# A nanobody against an excisionase family protein

A tryptophan stands out at the site examined here, on an excisionase family protein from Enterobacterales. Its broad ring belongs to a loop, on a surface that also offers a phenylalanine, a methionine and several charged side chains. A nanobody (VHH) of 126 residues was mutated against this surface, and each mutant was compared with the running best. Every structure and every judgment about binding came from computation, with nothing measured.

Target sequence: MENVIQLMPSKWVSESVLMQITGLRPGTIKRAREKAWLQGREYLLFSPEGDPKPNSEAMYNREAIDQWIAGQAKKQPGAAERKKA

Starting nanobody: QVQLVESGGGLVQPGGSLRLSCAASGSIADIIITGWYRQAPGKQRELVAHIASDGSTKYADSVKGRFTISRDNAKNTVYLQMNSLKPEDTAVYYCNENRFYFDDETDFPIGQKTSWGQGTQVTVSS

Predicted complex (target, then binder):
């Protein structure tokens, strides 16, 4: 099969695709990059000059971010008490 | 080393069309973002369009609806189809690629390479 339509999601996606699949908003993504995510793990910055700045555009690791989102759900009040269920 | 070869520029009348090609040679990369930039005399280089490895595209407002960026993975080539050309589109058009490379064992990025083509002239004139 020489051409595959984008039916299988790429592991690394643009911000717009990340927002569509996860529902995260741009402000949440920015704060997560600043406080929770690591460059090289959840995101990679790029620029045409090859020296990206913190506000440069990024590609995002969809799988790592899905795992991070799942971890946030486990931190809800009462989550530890439901572990036996 | 990655080398980018642009082609397809030329002289065209207003309302005409051109298709630019950016053929990449060199090693395979895990993530490739390819963009077309243009620079008119006396102006700063500006983004025209880019396409990411997930197939997503981005366009400058001035070209939306007239230009289409696409990728042919079999030929390792990115195209910019330019329709309804205007004199304001006159510029040198440059292809740019950002490539990322990952360690096979750790799945961690081990390198990034940014490359530019030499540019191709597009002139829209009567």
């Amino acid at each position: 099969m020489e051409n595959v339509i984008q039916l299988m999601p790429s592991k690394w996606v643009s911000e717009s695709v990340l927002m569509q699949i996860t529902g995260l908003r741009p402000g949440t993504i920015k704060r997560a990059r600043e406080k929770a995510w690591l460059q090289g793990r959840e995101y990679l910055l790029f620029s045409p000059e090859g020296d990206p700045k913190p506000n440069s555009e990024a590609m995002y690791n969809r799988e790592a971010i899905d795992q991070w989102i799942a971890g946030q759900a486990k931190k809800q009040p009462g989550a530890a008490e439901r572990k036996k269920a | 080393q990655v080398q980018l070869v642009e082609s397809g520029g030329g002289l065209v009348q207003p309302g005409g069309s051109l298709r630019l090609s950016c053929a990449a040679s060199g090693s395979i990369a895990d993530i490739i973002i390819t963009g077309w930039y243009r620079q008119a005399p006396g102006k700063q280089r500006e983004l025209v369009a880019h396409i990411a490895s997930d197939g997503s595209t981005k366009y400058a407002d001035s070209v939306k609806g007239r230009f289409t960026i696409s990728r042919d993975n079999a030929k390792n080539t990115v195209y910019l189809q330019m329709n309804s050309l205007k004199p304001e589109d006159t510029a040198v058009y440059y292809c740019n690629e950002n490539r990322f490379y990952f360690d096979d064992e750790t799945d961690f990025p081990i390198g990034q390479k940014t490359s530019w083509g030499q540019g191709t002239q597009v002139t829209v004139s009567s």

Residues are numbered sequentially along each chain, without an antibody numbering scheme. The starting design used all three of its variable loops, CDR1, CDR2 and CDR3, with help from framework residues Tyr37 and Trp116.

## F108L

The first mutation exchanged the ring of CDR3 residue Phe108, which lay against target Gly40, for leucine. Predicted binding was essentially unchanged, and the starting design remained the running best. Leucine only grazed target Gly40 and Arg41, suggesting that the ring's contact had added little.

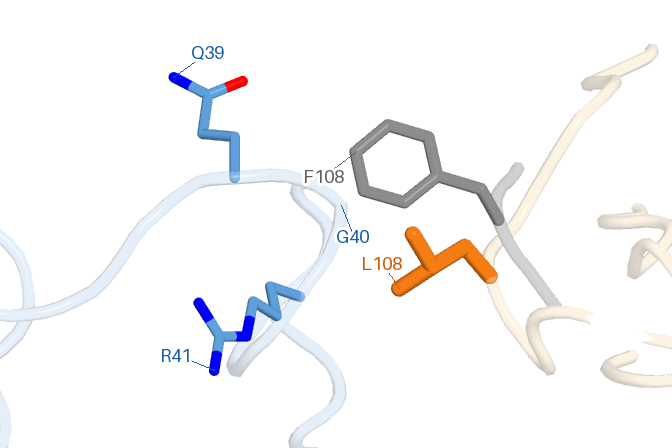
F108L beside target Gly40 and Arg41, with the old side chain gray, the new one orange and target residues blue. Here and below, any dashes link polar atoms that lie close in one sampled model; some don't hold up in repeat predictions, and the text doesn't count them.

## D54Q

Asp54 in CDR2 rested on target Val13 and hydrogen-bonded to both the backbone and the side chain of target Ser14. Replacing it with glutamine was predicted to weaken binding. The mutant could not be placed with confidence, but a short carboxylate probably suited those paired bonds better than a longer, neutral amide.

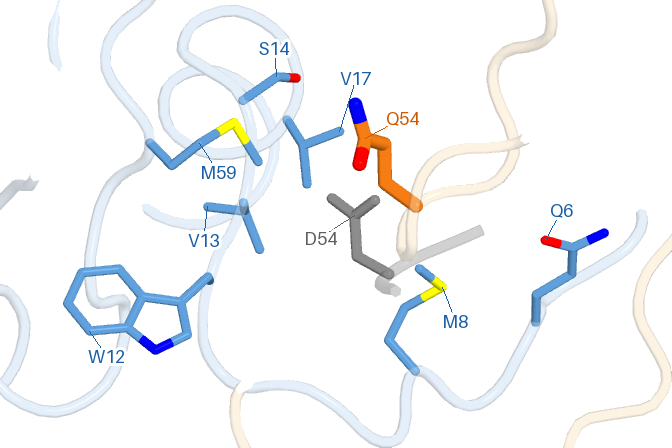
D54Q near target Trp12, Val13 and Ser14.

## I31K

This mutant put lysine in place of CDR1 residue Ile31, which touched target Trp12 and Met59. Binding was predicted to weaken. No reliable structure emerged, though a charged amine would plausibly be a poor neighbor for two nonpolar side chains.

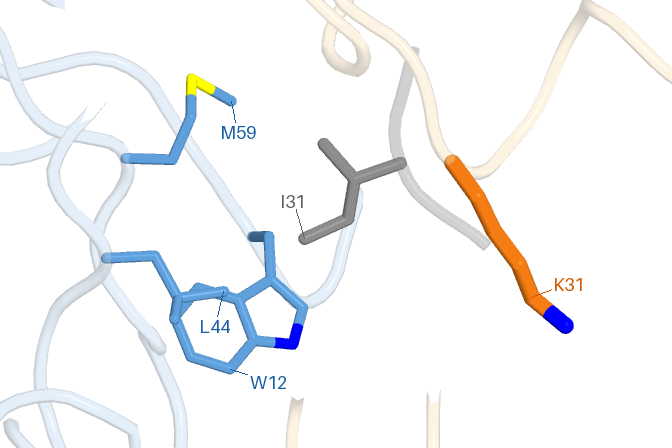
I31K overlaid on the earlier design's pose, with target Trp12, Leu44 and Met59.

## I31F, N98Y and F108Y

Three aromatic side chains went in together. Ile31 had contacted target Trp12 and Met59, and Phe108 target Gly40, while CDR3 residue Asn98 had leaned on target Phe46 and hydrogen-bonded to the backbone of target Ser47. The combination was predicted to weaken binding, and its binding mode was uncertain. The larger rings may have crowded the interface, but no single mutation could be blamed.

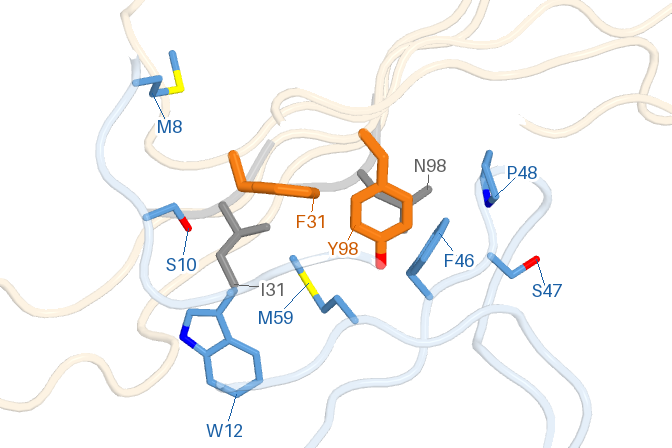
I31F and N98Y with target Trp12, Phe46, Ser47 and Met59.

## I33E

Ile33 in CDR1, nestled against target Phe46 and Met59, became glutamate. The prediction was for weaker binding, with no dependable placement of the nanobody. A carboxylate pays heavily to shed its water, and these hydrophobic neighbors would presumably have offered nothing in return.

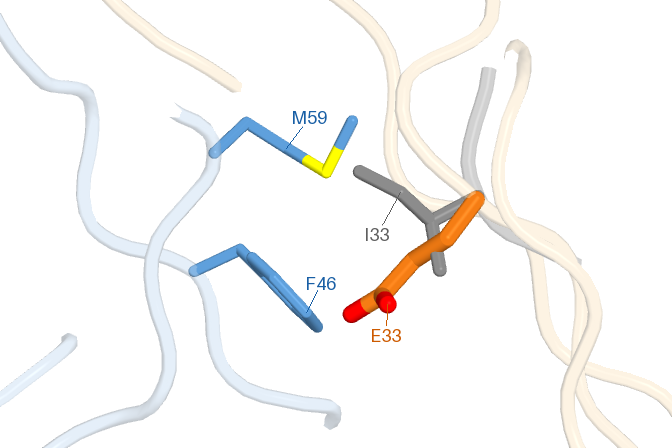
I33E superimposed on the earlier design's pose, beside target Phe46 and Met59.

## D54Y, F102L and F108Y

Here tyrosine replaced both Asp54, the partner of target Val13 and Ser14, and Phe108, next to target Gly40. Leucine replaced CDR3 residue Phe102, which had packed against target Trp12 and Leu44. Together they were predicted to weaken binding, and the modelled arrangement was unreliable. Losing the aspartate's hydrogen bonds was a plausible cause, given D54Q, though the other mutations may have contributed.

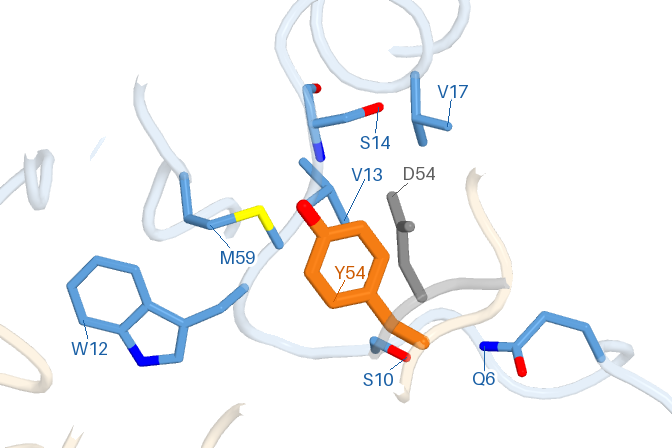
D54Y overlaid on the earlier design's pose, near target Trp12, Val13 and Ser14.

## S56V, N98L and P109A

Ser56 in CDR2, hydrogen-bonded to target Ser14, became valine. Asn98, against target Phe46 and bonded to the Ser47 backbone, became leucine. Pro109 in CDR3, which touched target Gly40 and Leu44, became alanine. This set was predicted to strengthen binding, and it became the running best.

Val56 merely brushed target Ser14, Ser16 and Val17. Leu98 gave up the hydrogen bond but kept its contact with target Phe46, a natural partner for a nonpolar side chain. Ala109 packed against target Trp12 and Gly40 and formed a backbone-to-backbone hydrogen bond with the glycine. Unlike proline, alanine has a backbone NH to donate, which may explain that bond.

Contacts shifted elsewhere too. Binder Ile32 gained target Trp12 and Met59, and binder Ser53 bonded to the Trp12 backbone. Binder Ile31, Ile33 and His50 lost touch with target Trp12, Met59 and Phe46, respectively. The credit belonged to the three mutations as a group.

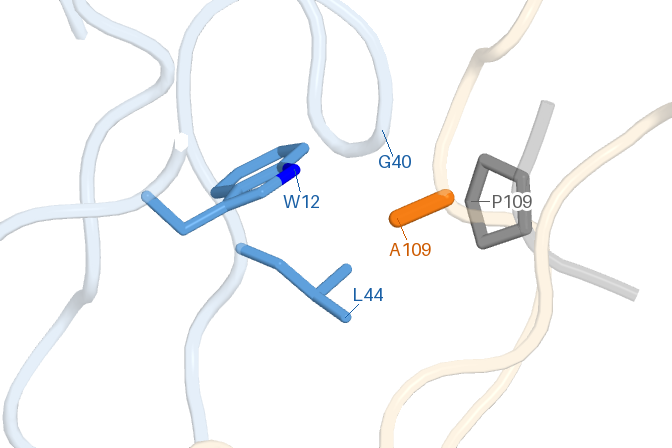
P109A with target Trp12, Gly40 and Leu44.

## S53F, D54G and Q112G

In the new running best, CDR2 residue Ser53 hydrogen-bonded to target Ser10 and the Trp12 backbone, while Asp54 bonded to target Ser14 and touched Val13 and Val17. Gln112 in CDR3 bonded to the backbone of target Leu45 and Ser47 and lay against Phe46 and Pro52. Changing the serine to phenylalanine and the other two to glycine was predicted to weaken binding greatly. No trustworthy complex resulted, probably because three hydrogen-bonding side chains vanished at once.

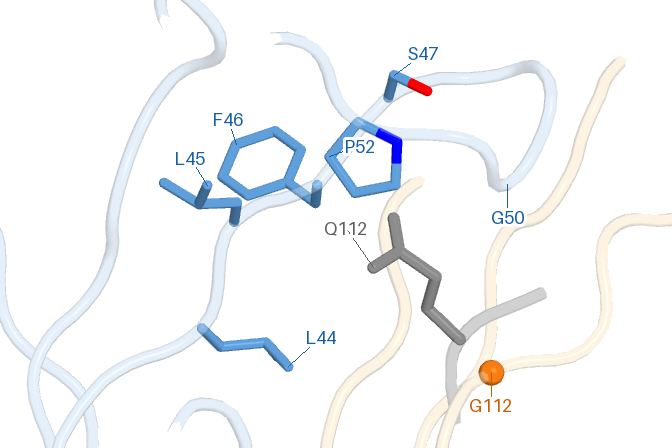
Q112G near target Leu45, Phe46, Ser47 and Pro52.

## I32F, S53T and F108Y

This mutant enlarged three residues: Ile32 in CDR1, against target Trp12 and Met59; Ser53, bonded to target Ser10 and Trp12; and Phe108, now against target Gly40 and Arg41. Weaker binding was predicted.

Phe32 kept target Trp12 but lost Met59, Thr53 made only faint contact and no hydrogen bonds, and Tyr108 kept the same neighbors. Binder Ala52, Val56 and Ala109 picked up contacts with target Met59, Ser14 and Leu44, respectively. The losses at positions 32 and 53 seemed the likelier causes, although neither was tested alone.

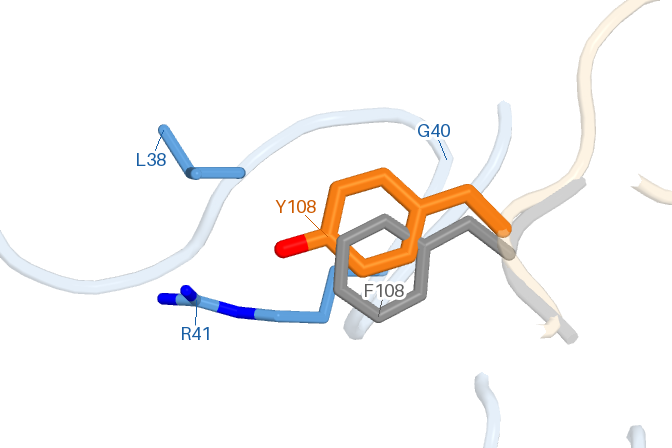
F108Y beside target Leu38, Gly40 and Arg41.

## A109V

Valine was tried in place of Ala109, which touched target Trp12 and Gly40 and shared a backbone hydrogen bond with the latter. This small addition was predicted to weaken binding sharply, and it left the nanobody's position uncertain. Proline had been accommodated here in the starting design, so size alone was an incomplete explanation. Valine's branching next to the backbone may have obstructed the close approach to the target glycine.

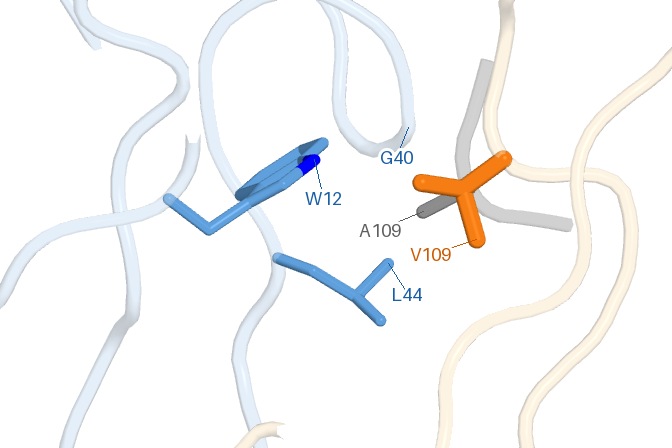
A109V among target Trp12, Gly40 and Leu44.

## D54V, N96V and T114Y

Valine replaced both Asp54, bonded to target Ser14, and CDR3 residue Asn96, by now scarcely touching target Pro48. Tyrosine replaced Thr114 in CDR3, which lay against target Pro48 and Glu49. The three were predicted to weaken binding severely, and no convincing structure was obtained. Valine could not reproduce the aspartate's hydrogen bonds, a likely cost that could not be separated from the other two mutations.

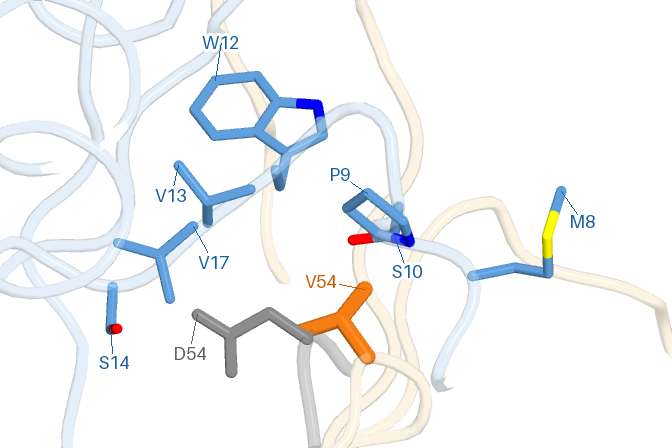
D54V laid onto the earlier design's pose, near target Val13, Ser14 and Val17.

## V56I, F100L and A109P

Val56, lightly touching target Ser14, Ser16 and Val17, became isoleucine. Phe100 in CDR3, surrounded by target Trp12, Leu44, Phe46 and Met59, became leucine. Ala109, beside target Trp12 and Gly40, reverted to proline. Predicted binding was far weaker. Without a reliable model the cause stayed open, but the mutant lacked both a well-packed ring and the backbone NH that may have bonded to target Gly40.

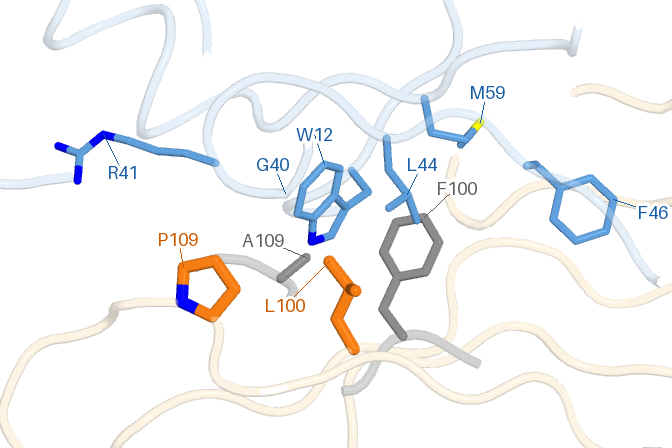
F100L and A109P with target Trp12, Gly40, Leu44, Phe46 and Met59.

## N96L

Asn96, in only marginal contact with target Pro48, was changed to leucine. The mutation was predicted to strengthen binding and was carried forward into a new running best.

Leu96 packed against target Pro48. Binder Tyr37, Ala52 and Val56 also gained contacts with target Glu49, Met59 and Ser14, respectively. The asparagine had lost its original hydrogen bond to the proline's backbone, so leucine probably replaced an idle amide with a surface suited to the nonpolar ring. Valine here had been tested only alongside other mutations, which left its own effect unknown.

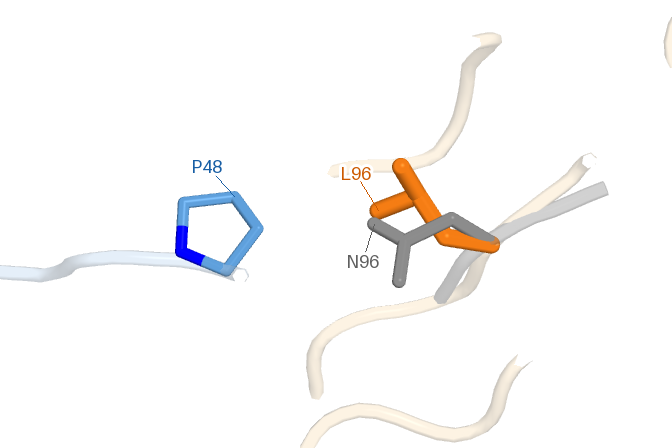
N96L beside target Pro48.

## K58L, F100A and A109R

These mutations altered three different interactions: the salt bridge from CDR2 residue Lys58 to target Glu57, the packing of Phe100 among target Trp12, Leu44, Phe46 and Met59, and the close contact of Ala109 with target Trp12 and Gly40. Binding was predicted to weaken drastically, and the complex could not be modelled with confidence. A lost charge pair, an emptied hydrophobic space or an oversized arginine could each have been responsible.

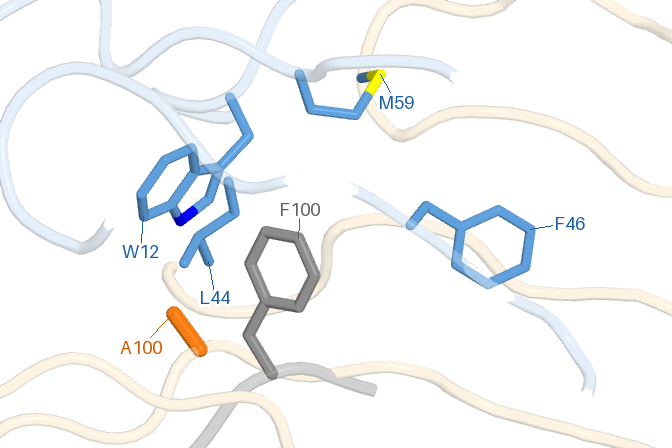
F100A with target Trp12, Leu44, Phe46 and Met59.

## F100V

Phe100 alone was changed to valine, removing the ring that spanned target Trp12, Leu44, Phe46 and Met59. This was predicted to weaken binding by a wide margin.

Val100 reached only target Leu44. Binder Ile32 traded target Met59 for Phe46, and binder Asp54 added packing against target Ser14. Valine was apparently too small to bridge the hydrophobic cluster, a reading consistent with the mutants that carried leucine or alanine here.

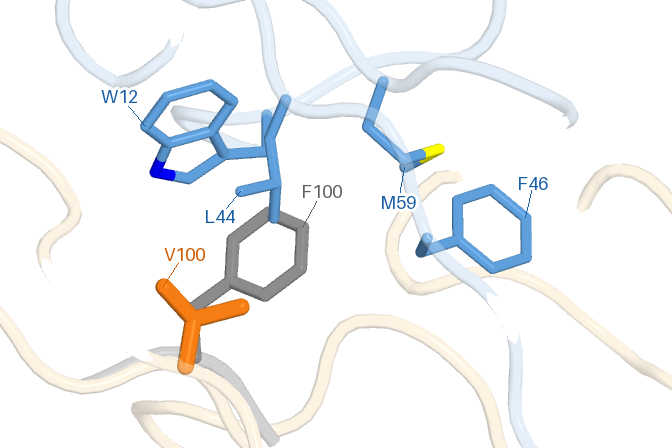
F100V among target Trp12, Leu44, Phe46 and Met59.

## T114V

Thr114 now both touched target Pro48 and hydrogen-bonded to its backbone. Valine, similar in shape but with a methyl for the hydroxyl, took its place. The swap was predicted to weaken binding.

Val114 kept the packing but lost the bond. Elsewhere, binder Tyr37 gained a hydrogen bond to target Glu49, and binder Ala52 lost target Met59. The hydroxyl had probably been useful, so a more hydrophobic side chain near target Pro48 was not automatically better.

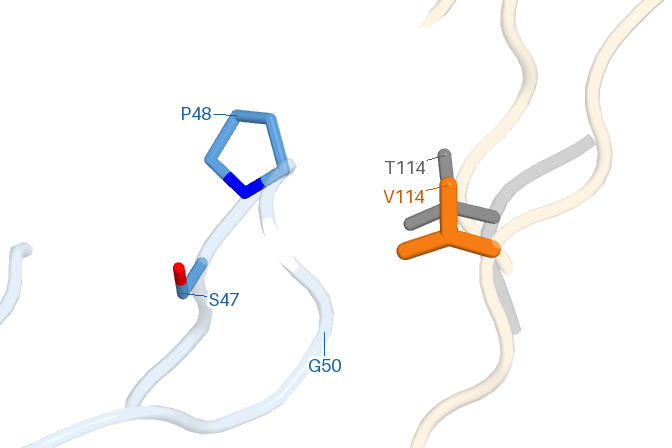
T114V near target Ser47, Pro48 and Gly50.

## The resulting design

The best design overall carried S56V, N96L, N98L and P109A. It was predicted to bind far more strongly than the starting nanobody, with moderate confidence in the modelled interface.

Final nanobody: QVQLVESGGGLVQPGGSLRLSCAASGSIADIIITGWYRQAPGKQRELVAHIASDGVTKYADSVKGRFTISRDNAKNTVYLQMNSLKPEDTAVYYCLELRFYFDDETDFAIGQKTSWGQGTQVTVSS

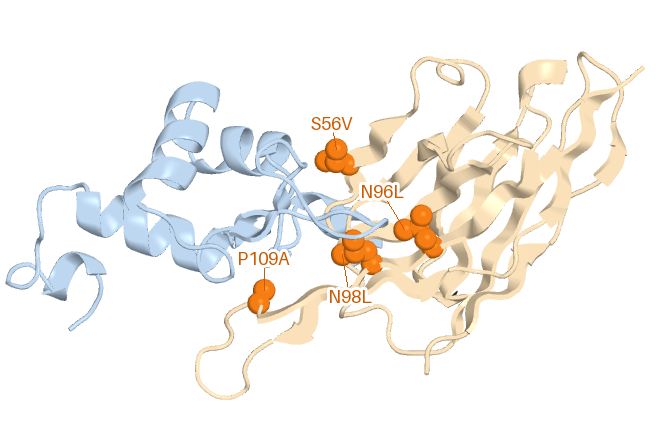
The whole final complex, with the target pale blue, the binder pale orange and the side chains that differ from the start as orange spheres.

## What this target wants from a binder

The predictions favored a hydrophobic center, with phenylalanine at binder position 100 spanning target Trp12, Leu44, Phe46 and Met59, and isoleucines at 32 and 33 alongside. They also favored leucine at 96 against target Pro48. Leucine at 98 beside target Phe46 and alanine at 109 against target Gly40 belonged to the favored design, though they arrived jointly with Val56.

Around that center, the predictions favored specific polar partners: binder Asp54 for target Ser14, and binder Thr114 for the target Pro48 backbone. The backbone bonds made by binder Ser53 and Gln112, and the salt bridges from binder Lys58 and Asp107 to target Glu57 and Lys11, persisted in the final model but were never tested singly. Position 108 tolerated leucine.

The changes to avoid, on these predictions, were lysine at 31 or glutamate at 33, a smaller side chain at 100, valine at 109, and loss of the hydrogen-bonding groups at 54 and 114.